A binder at this site has to cover aromatic side chains while accommodating the acidic and basic groups around them. Burying rings is generally favorable, but a charge or hydrogen-bonding group that loses its water needs a new partner. The target is a glyoxalase/fosfomycin resistance/dioxygenase domain-containing protein from Sphingomonadales, and the binder is an antibody Fv.

Target sequence: MAVLNYVELPVASAPDTVAFYAAAFGWRFTDYGPDYAAHEEEPCQLGINATVDDRTLRILPVIEVEDIEASRAAVIAAGGHLSRDIFAFPGGRRFHFTDPDGLELGVYVKEA

Starting design: VH: QITLKESGPTLVKPTQTLTLTCTFSGFFVFYEYMTDSWIRQPPGKALEWLASIRWSDDKFYNPSLKSRLTVTKDTSKNQVVLTMTNMDPVDTATYYCARGYKSLPMYWGQGTLVTVSS VL: DIQMTQSPSSLSTSVGDRVTITCRASQDIDNKLAWYQQKPGKAPKLLIYDASRLKSGVASRFSGSGSGTDFTFTISSLQPEDVATYFCQQTYDTSITFGQGTKLEIK

Structure prediction before any mutation:
Amino acid sequence: MAVLNYVELPVASAPDTVAFYAAAFGWRFTDYGPDYAAHEEEPCQLGINATVDDRTLRILPVIEVEDIEASRAAVIAAGGHLSRDIFAFPGGRRFHFTDPDGLELGVYVKEA
Amino acid sequence: QITLKESGPTLVKPTQTLTLTCTFSGFFVFYEYMTDSWIRQPPGKALEWLASIRWSDDKFYNPSLKSRLTVTKDTSKNQVVLTMTNMDPVDTATYYCARGYKSLPMYWGQGTLVTVSS
Amino acid sequence: DIQMTQSPSSLSTSVGDRVTITCRASQDIDNKLAWYQQKPGKAPKLLIYDASRLKSGVASRFSGSGSGTDFTFTISSLQPEDVATYFCQQTYDTSITFGQGTKLEIK
């Protein structure tokens, strides 16, 4: 079914944010360059994104589904709006939508 | 911490096709500029880049070897695969996979020695 | 194709000494240069990227500087565990190229 298993924080400085969560919670992050790091733990990963041309304006929750096309249709039928239609990313395929309150979320499917 | 492990044959005969697999730790990477690379090092010699694949599915190949190389990914298995055709004894080397950001390999596997001899 | 020329090719010095290795690019690569350490029989380890930025967990005795075409890697006080081959890599182009390496030994 649908599982919320990734959250991404849009930040100004990835190193500073990593340092905060390491100090506050003892979390470890994998460094993926100057502007991105991730806390890669079950059940929900936390991404830290400082990349100006990639990060969203607000916190991005991301939902895993089994059928991305069906989920896309269901989101639209329920009154959501696509903000970024289906595209490829490292985890498979993903789209973004805004809910009725204008909050942006992602939806993805794992694919080969 | 991310881990990388190369797997595949350690001995290949001339003219055969080499297939190597790099398996990453079980967590997904959600960053679209994430890049996986294959780099080799003949014994006692310099590092030579072979191929890279971004999670946007963009692929880049060493121009001198491009006709022999194919890089692909399998996101469901968290794997990247290199295929190199028409192997020759001069291709004997330690083969590394690496993950990083654009053209910067940041995390390397331990490498696998591939010997090409008859 | 961006060529990376490293010097010296080998260096032998004493524990506690300052070590300097240089790398020259065949064209302006801004600050897009990385430095790696490779110990015998081991995979390369990234030490420095963007010419001067230390990767997390790397000892502060390692440093880098330069921009454009000329880059310098420094070990402020050589330790026994620093015996390795060091090499640079340009990160400017999608066609990745490496320097030939500098073999560092202790007298």

All structures and binding outcomes here are computed predictions, and none is measured in an assay. Binder residues are marked heavy or light and numbered sequentially along each chain, without an antibody numbering scheme. Unmarked residues belong to the target. The starting design is the first running best.

## Variant 1: heavy Y107N

Heavy Y107N is predicted to leave the binder holding the target less tightly. In CDR-H3, the tyrosine lies against target T30 and D31 and hydrogen bonds to the D31 backbone. Asparagine can also hydrogen bond, but may be too short to do so here, and its position is uncertain. The mutation is dropped.

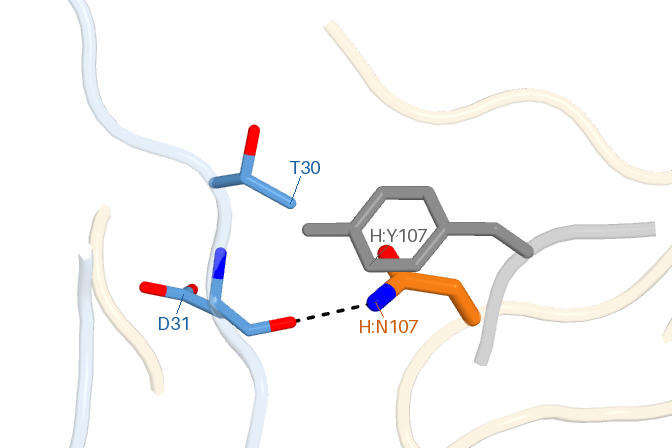
Heavy Y107N beside T30 and D31, with the old side chain gray, the new one orange and target residues blue. Here and below, any dashes link polar atoms that lie close in one sampled model; a bond that most other predictions lack is treated as absent in the text.

## Variant 2: heavy F28L/F30N

With heavy F28L/F30N, the result is a looser predicted binder than the running best. In CDR-H1, heavy F28 touches target G91, Y108 and K110 and makes a backbone hydrogen bond to Q45, while heavy F30 sits among Y6, F89 and Y108. Neither replacement is placed reliably. Lost aromatic packing is a plausible cost, though the two effects cannot be separated. Neither is kept.

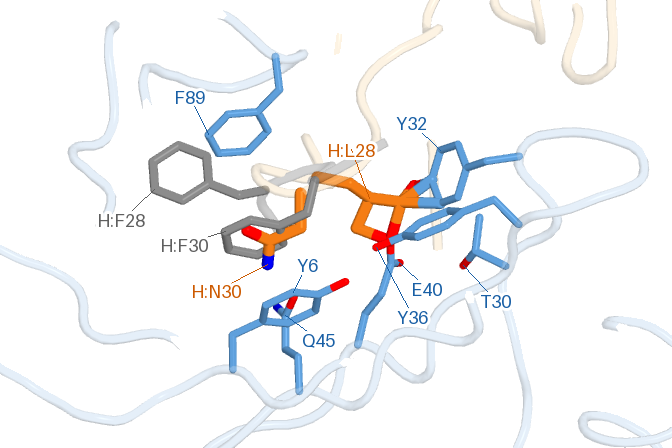
Heavy F28L/F30N with target Y6, Y32, Q45 and F89.

## Variant 3: heavy F27R/F30I

What heavy F27R/F30I produces is weaker predicted binding. Heavy F27 rests on target E40, E41 and Q45, so arginine looks like a reasonable electrostatic match, but neither new side chain has a dependable pose. Any benefit could be masked by removing the heavy F30 ring from its aromatic neighbors. The running best stands.

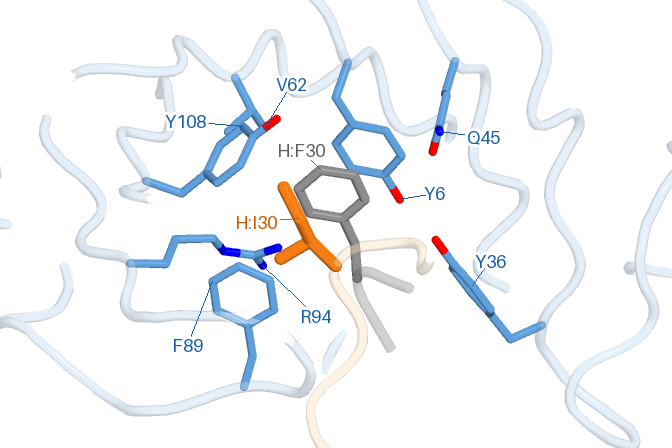
Heavy F30I with target Y6, F89 and Y108.

## Variant 4: heavy Y31F/Y107R

Carrying heavy Y31F/Y107R, the binder is impaired in predicted binding. Heavy Y31 leans on target Y36 and hydrogen bonds to T51, which a phenylalanine side chain cannot do. Arginine meanwhile replaces the ring lying on T30 and D31. The new geometry is unresolved, and either loss could matter. Both mutations are discarded.

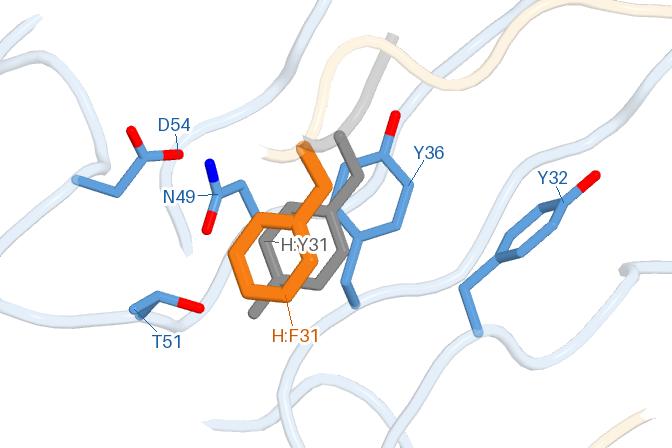
Heavy Y31F with target Y32, Y36 and T51.

## Variant 5: heavy Y31L/W55Y

For heavy Y31L/W55Y, the computed binding outlook is likely negative. Leucine gives up the ring against target Y36 and the hydroxyl near T51. In CDR-H2, tyrosine offers F89 and P90 a smaller face than tryptophan. Reduced coverage may explain the result, but neither residue is placed with confidence. The pair is set aside.

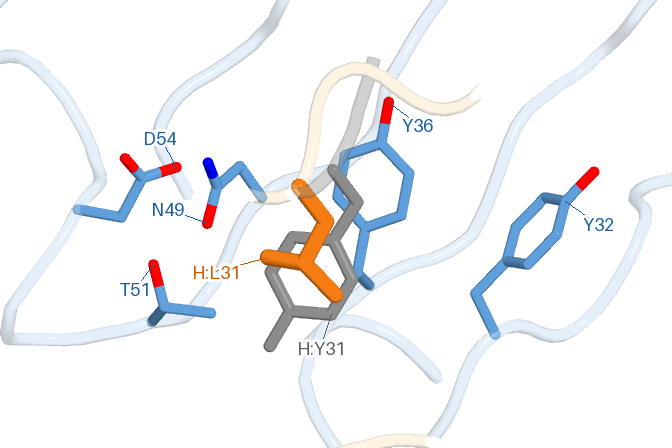
Heavy Y31L with target Y36, N49 and T51.

## Variant 6: heavy F30V

Heavy F30V is expected to leave the binder less tightly bound, and is dropped. This variant isolates the ring that meets target Y6, F89 and Y108. Valine has no settled pose, but since it is also nonpolar, the result suggests that hydrophobicity alone is insufficient: reach or a flat aromatic face probably matters.

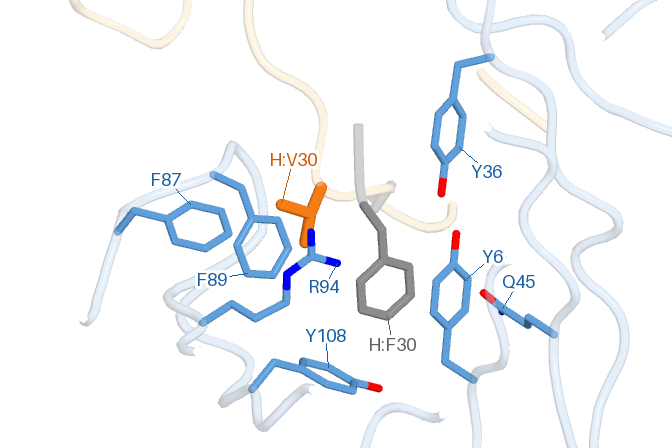
Heavy F30V with target Y6, F87, F89 and Y108.

## Variant 7: heavy W55I

The mutation here is heavy W55I, and it gives a looser predicted binder than the running best. Tryptophan spans target F89 and P90, and proline rings often sit well against aromatic faces. Isoleucine, whose placement is unclear, presumably cannot supply that broad surface. Tryptophan stays.

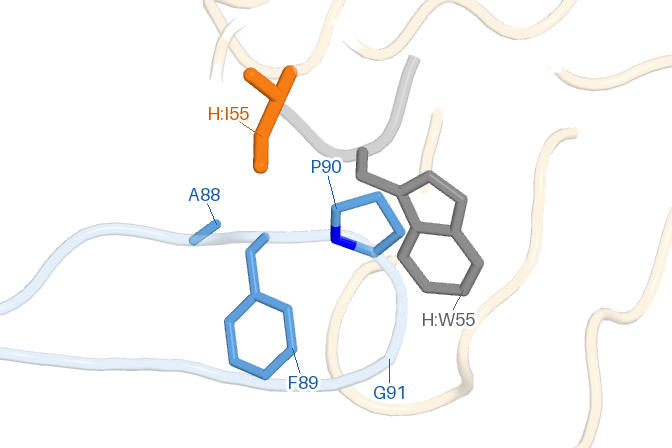
Heavy W55I with target A88, F89, P90 and G91.

## Variant 8: heavy F27Y/F30R

Heavy F27Y/F30R produces weaker computed binding. Tyrosine preserves the ring that lay beside target E40, E41 and Q45, whereas arginine brings charge to a position among aromatic residues. The latter looks more disruptive, but the mutations come together and neither yields trustworthy contacts. Neither carries forward.

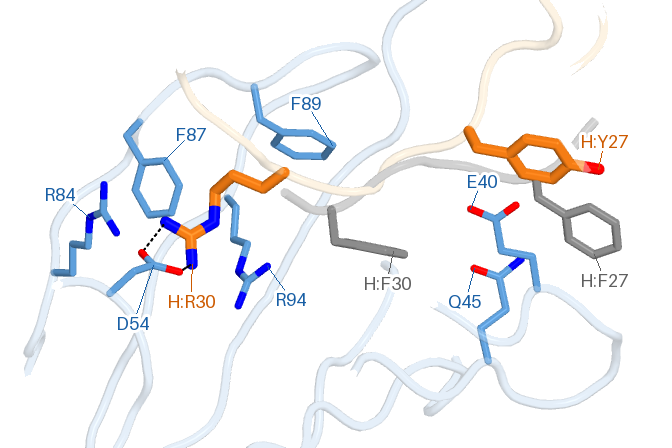
Heavy F27Y/F30R with target E40, Q45, F89 and R94.

## Variant 9: heavy F28V/Y101H

Carrying heavy F28V/Y101H, the binder is about unchanged in predicted binding, so the running best stays. The pair removes the ring against target G91, Y108 and K110 and shrinks the one against G33 and P34. With both replacements poorly located, the contacts do not explain this tolerance.

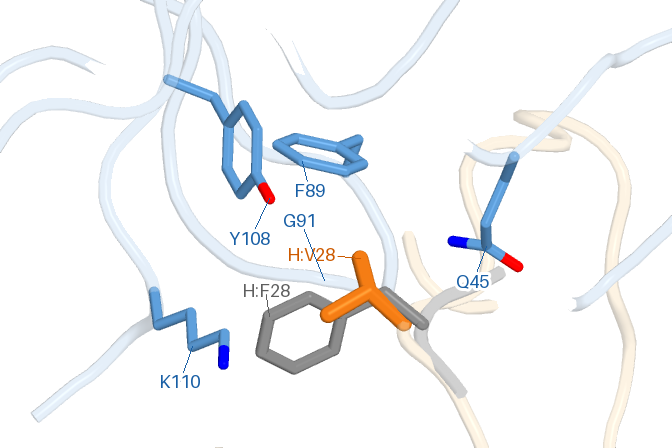
Heavy F28V with target G91, Y108 and K110.

## Variant 10: heavy E32R

The predicted binding outlook for heavy E32R is strongly positive, and this variant becomes the running best. Glutamate forms a salt bridge with target R84 but also sits close to the negatively charged D54. Arginine gives up that bridge and lies against D54 and F87. Nearby, heavy F30 gains contact with Q45 and a backbone hydrogen bond to R94, and heavy Y33 reaches D54.

Relief of charge repulsion, together with added packing, plausibly accounts for the large gain. A salt bridge has to be judged alongside the other charges around it.

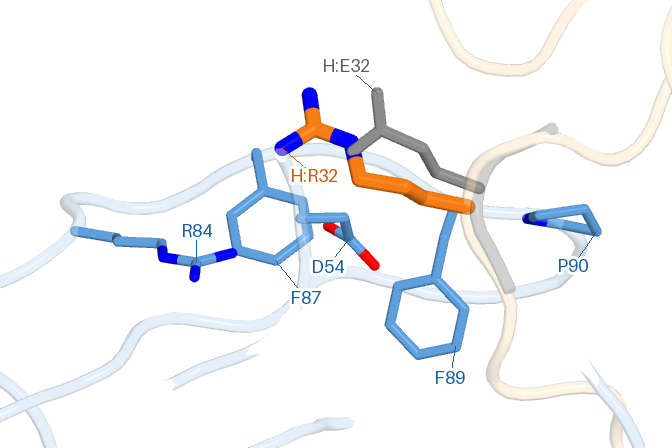
Heavy E32R with target D54, R84 and F87.

## Variant 11: heavy F27H/Y31V

Heavy F27H/Y31V is predicted to leave the binder far less tightly bound. Histidine alters the ring beside target E40, E41 and Q45, and valine lacks the reach and hydroxyl with which tyrosine engages Y36 and T51. Either could contribute, and no reliable new arrangement emerges. Both are dropped.

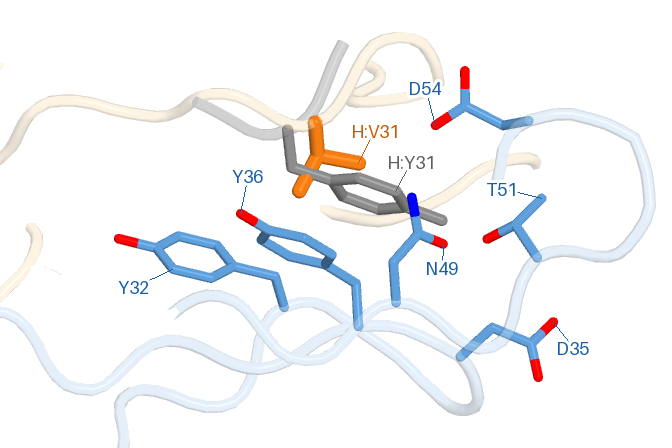
Heavy Y31V with target Y32, Y36 and T51.

## Variant 12: heavy W55M/Y107H

With heavy W55M/Y107H, the result is a far looser predicted binder than the running best. Methionine still touches target F89 and P90, and histidine keeps T30 and the D31 backbone bond, though it loses Y32.

Elsewhere, heavy R32 trades F87 packing for a D54 salt bridge, heavy F30 loses its R94 bond, and heavy Y33 leaves D54. Heavy Y31 and heavy R99 gain contact with Y32. Smaller side chains may keep their partners yet support the neighboring loop less well, although these mixed changes do not clearly explain so large a loss. The pair is discarded.

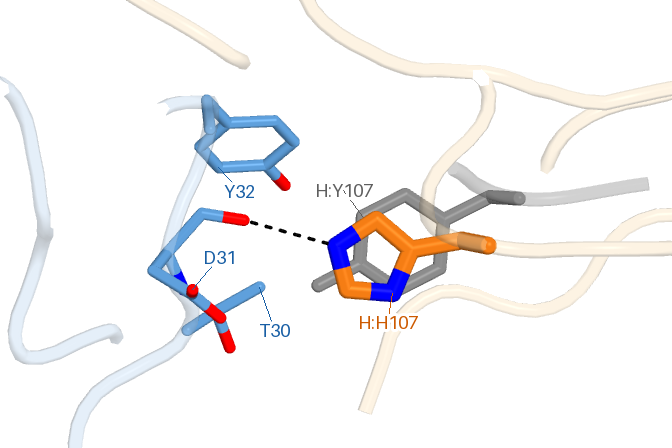
Heavy Y107H with target T30, D31 and Y32.

## Variant 13: heavy Y31F

What heavy Y31F produces alone is weaker predicted binding. The ring keeps target Y36 and meets Y32, but the packing and hydrogen bond with T51 disappear. Heavy Y101 gains a bond to D35, while heavy F30 loses its Q45 contact and R94 bond. The hydroxyl may help anchor the loop in this pose. The running best is unchanged.

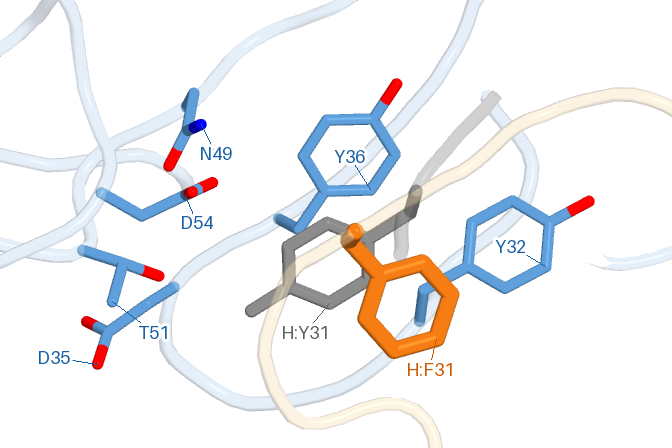
Heavy Y31F with target Y32, D35, Y36 and T51.

## Variant 14: heavy V29I/light K55R

Carrying heavy V29I/light K55R, the binder is improved in predicted binding and becomes the running best. Isoleucine keeps target Y32 and also reaches P90, adding packing and a hydrogen bond between the two backbones. In CDR-L2, light K55 only grazes D31, and its replacement finds no lasting partner. Heavy F27 leaves E40, E41 and Q45.

The contacts point toward the longer nonpolar side chain seating the loop better, but no variant tests either mutation alone.

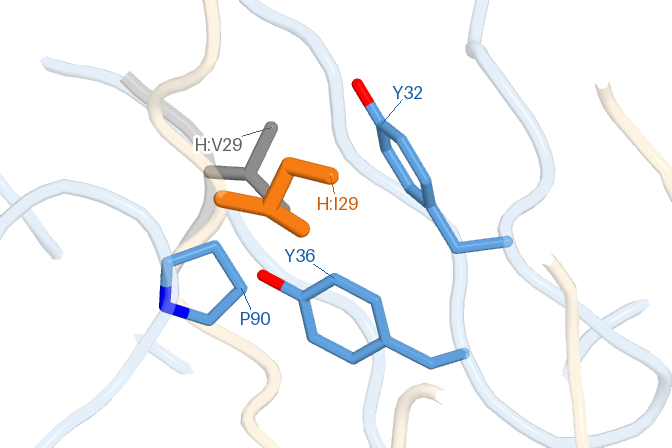
Heavy V29I with target Y32, Y36 and P90.

## Variant 15: heavy M106F

For heavy M106F, the modelled binding outlook is likely negative. Methionine lies along target D31, Y32 and G33. Phenylalanine keeps D31 and G33 but loses Y32, while heavy Y31 picks up N49. A flexible chain probably follows this surface better than a rigid ring. Methionine stays.

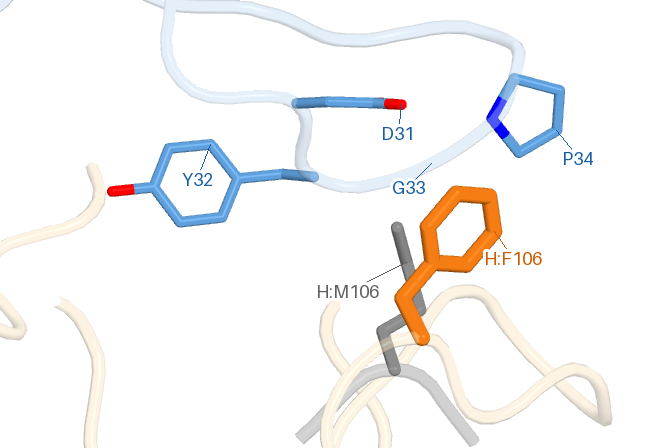
Heavy M106F with target D31, Y32 and G33.

## Variant 16: heavy Y31F/R32M

Heavy Y31F/R32M is predicted to leave the binder more tightly bound, and both mutations are kept. Phenylalanine again exchanges target T51 for Y32 while retaining Y36. Heavy R32, which in the running best lies on F87 and F89, gives way to a methionine against F87 and P90. The pose shifts: heavy F28 leaves F89, G91 and Y108 for Y6 and a backbone hydrogen bond to Y32, and heavy F27 also meets Y32.

Since heavy Y31F alone lowers predicted binding in an earlier background, its effect may depend on context, or methionine's fit to a nonpolar patch may outweigh its cost.

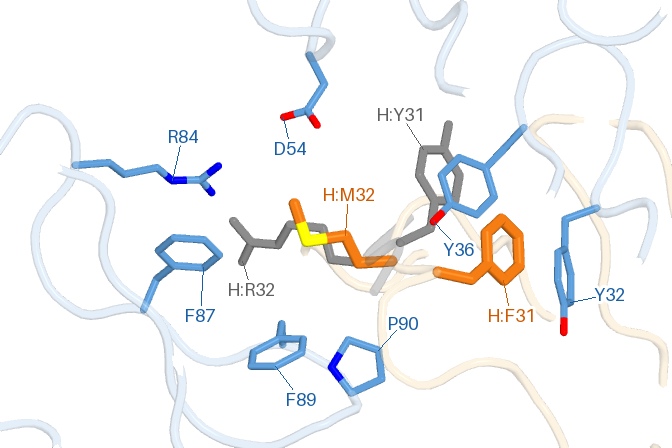
Heavy Y31F/R32M with target Y32, Y36, F87 and P90.

## What the predictions favor

The overall best is variant 16, which carries heavy V29I/Y31F/E32M and light K55R relative to the start. It is predicted to bind far better than the starting design, with a confidently modelled interface.

Final design: VH: QITLKESGPTLVKPTQTLTLTCTFSGFFIFFMYMTDSWIRQPPGKALEWLASIRWSDDKFYNPSLKSRLTVTKDTSKNQVVLTMTNMDPVDTATYYCARGYKSLPMYWGQGTLVTVSS VL: DIQMTQSPSSLSTSVGDRVTITCRASQDIDNKLAWYQQKPGKAPKLLIYDASRLRSGVASRFSGSGSGTDFTFTISSLQPEDVATYFCQQTYDTSITFGQGTKLEIK

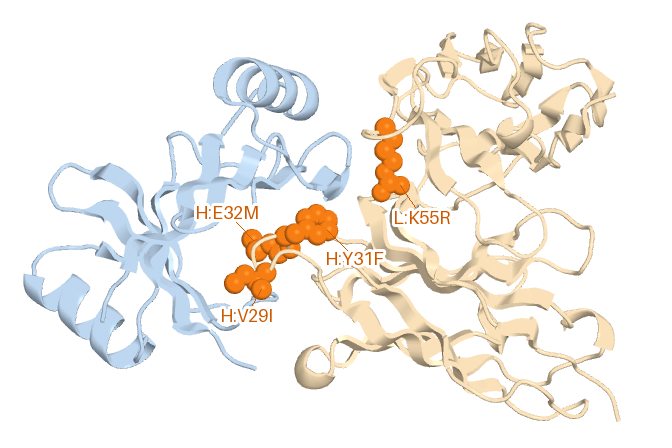
The whole final complex, with the target pale blue, the binder pale orange and side chains that differ from the start as orange spheres.

The predictions favor a largely nonpolar CDR-H1 against the target's aromatic residues. Single mutations support phenylalanine at heavy 30 among Y6, F89 and Y108 and, outside that loop, tryptophan at heavy 55 over F89 and P90, flexible methionine at heavy 106, and tyrosine at heavy 107 beside the D31 backbone.

Heavy 32 does best with a long, nonacidic side chain that reaches F87. Heavy 31 appears to favor a ring against Y36, with phenylalanine part of an improvement only alongside heavy M32. Heavy I29 is likewise supported only as part of a pair. Polar contacts complete the final model, though none is tested alone: heavy Y33 with N49 and D54, heavy Y101 with D35, and light R53 with D16.

The predictions argue against an acid near D54, smaller side chains at heavy 30, 55 or 107, and a rigid ring at heavy 106.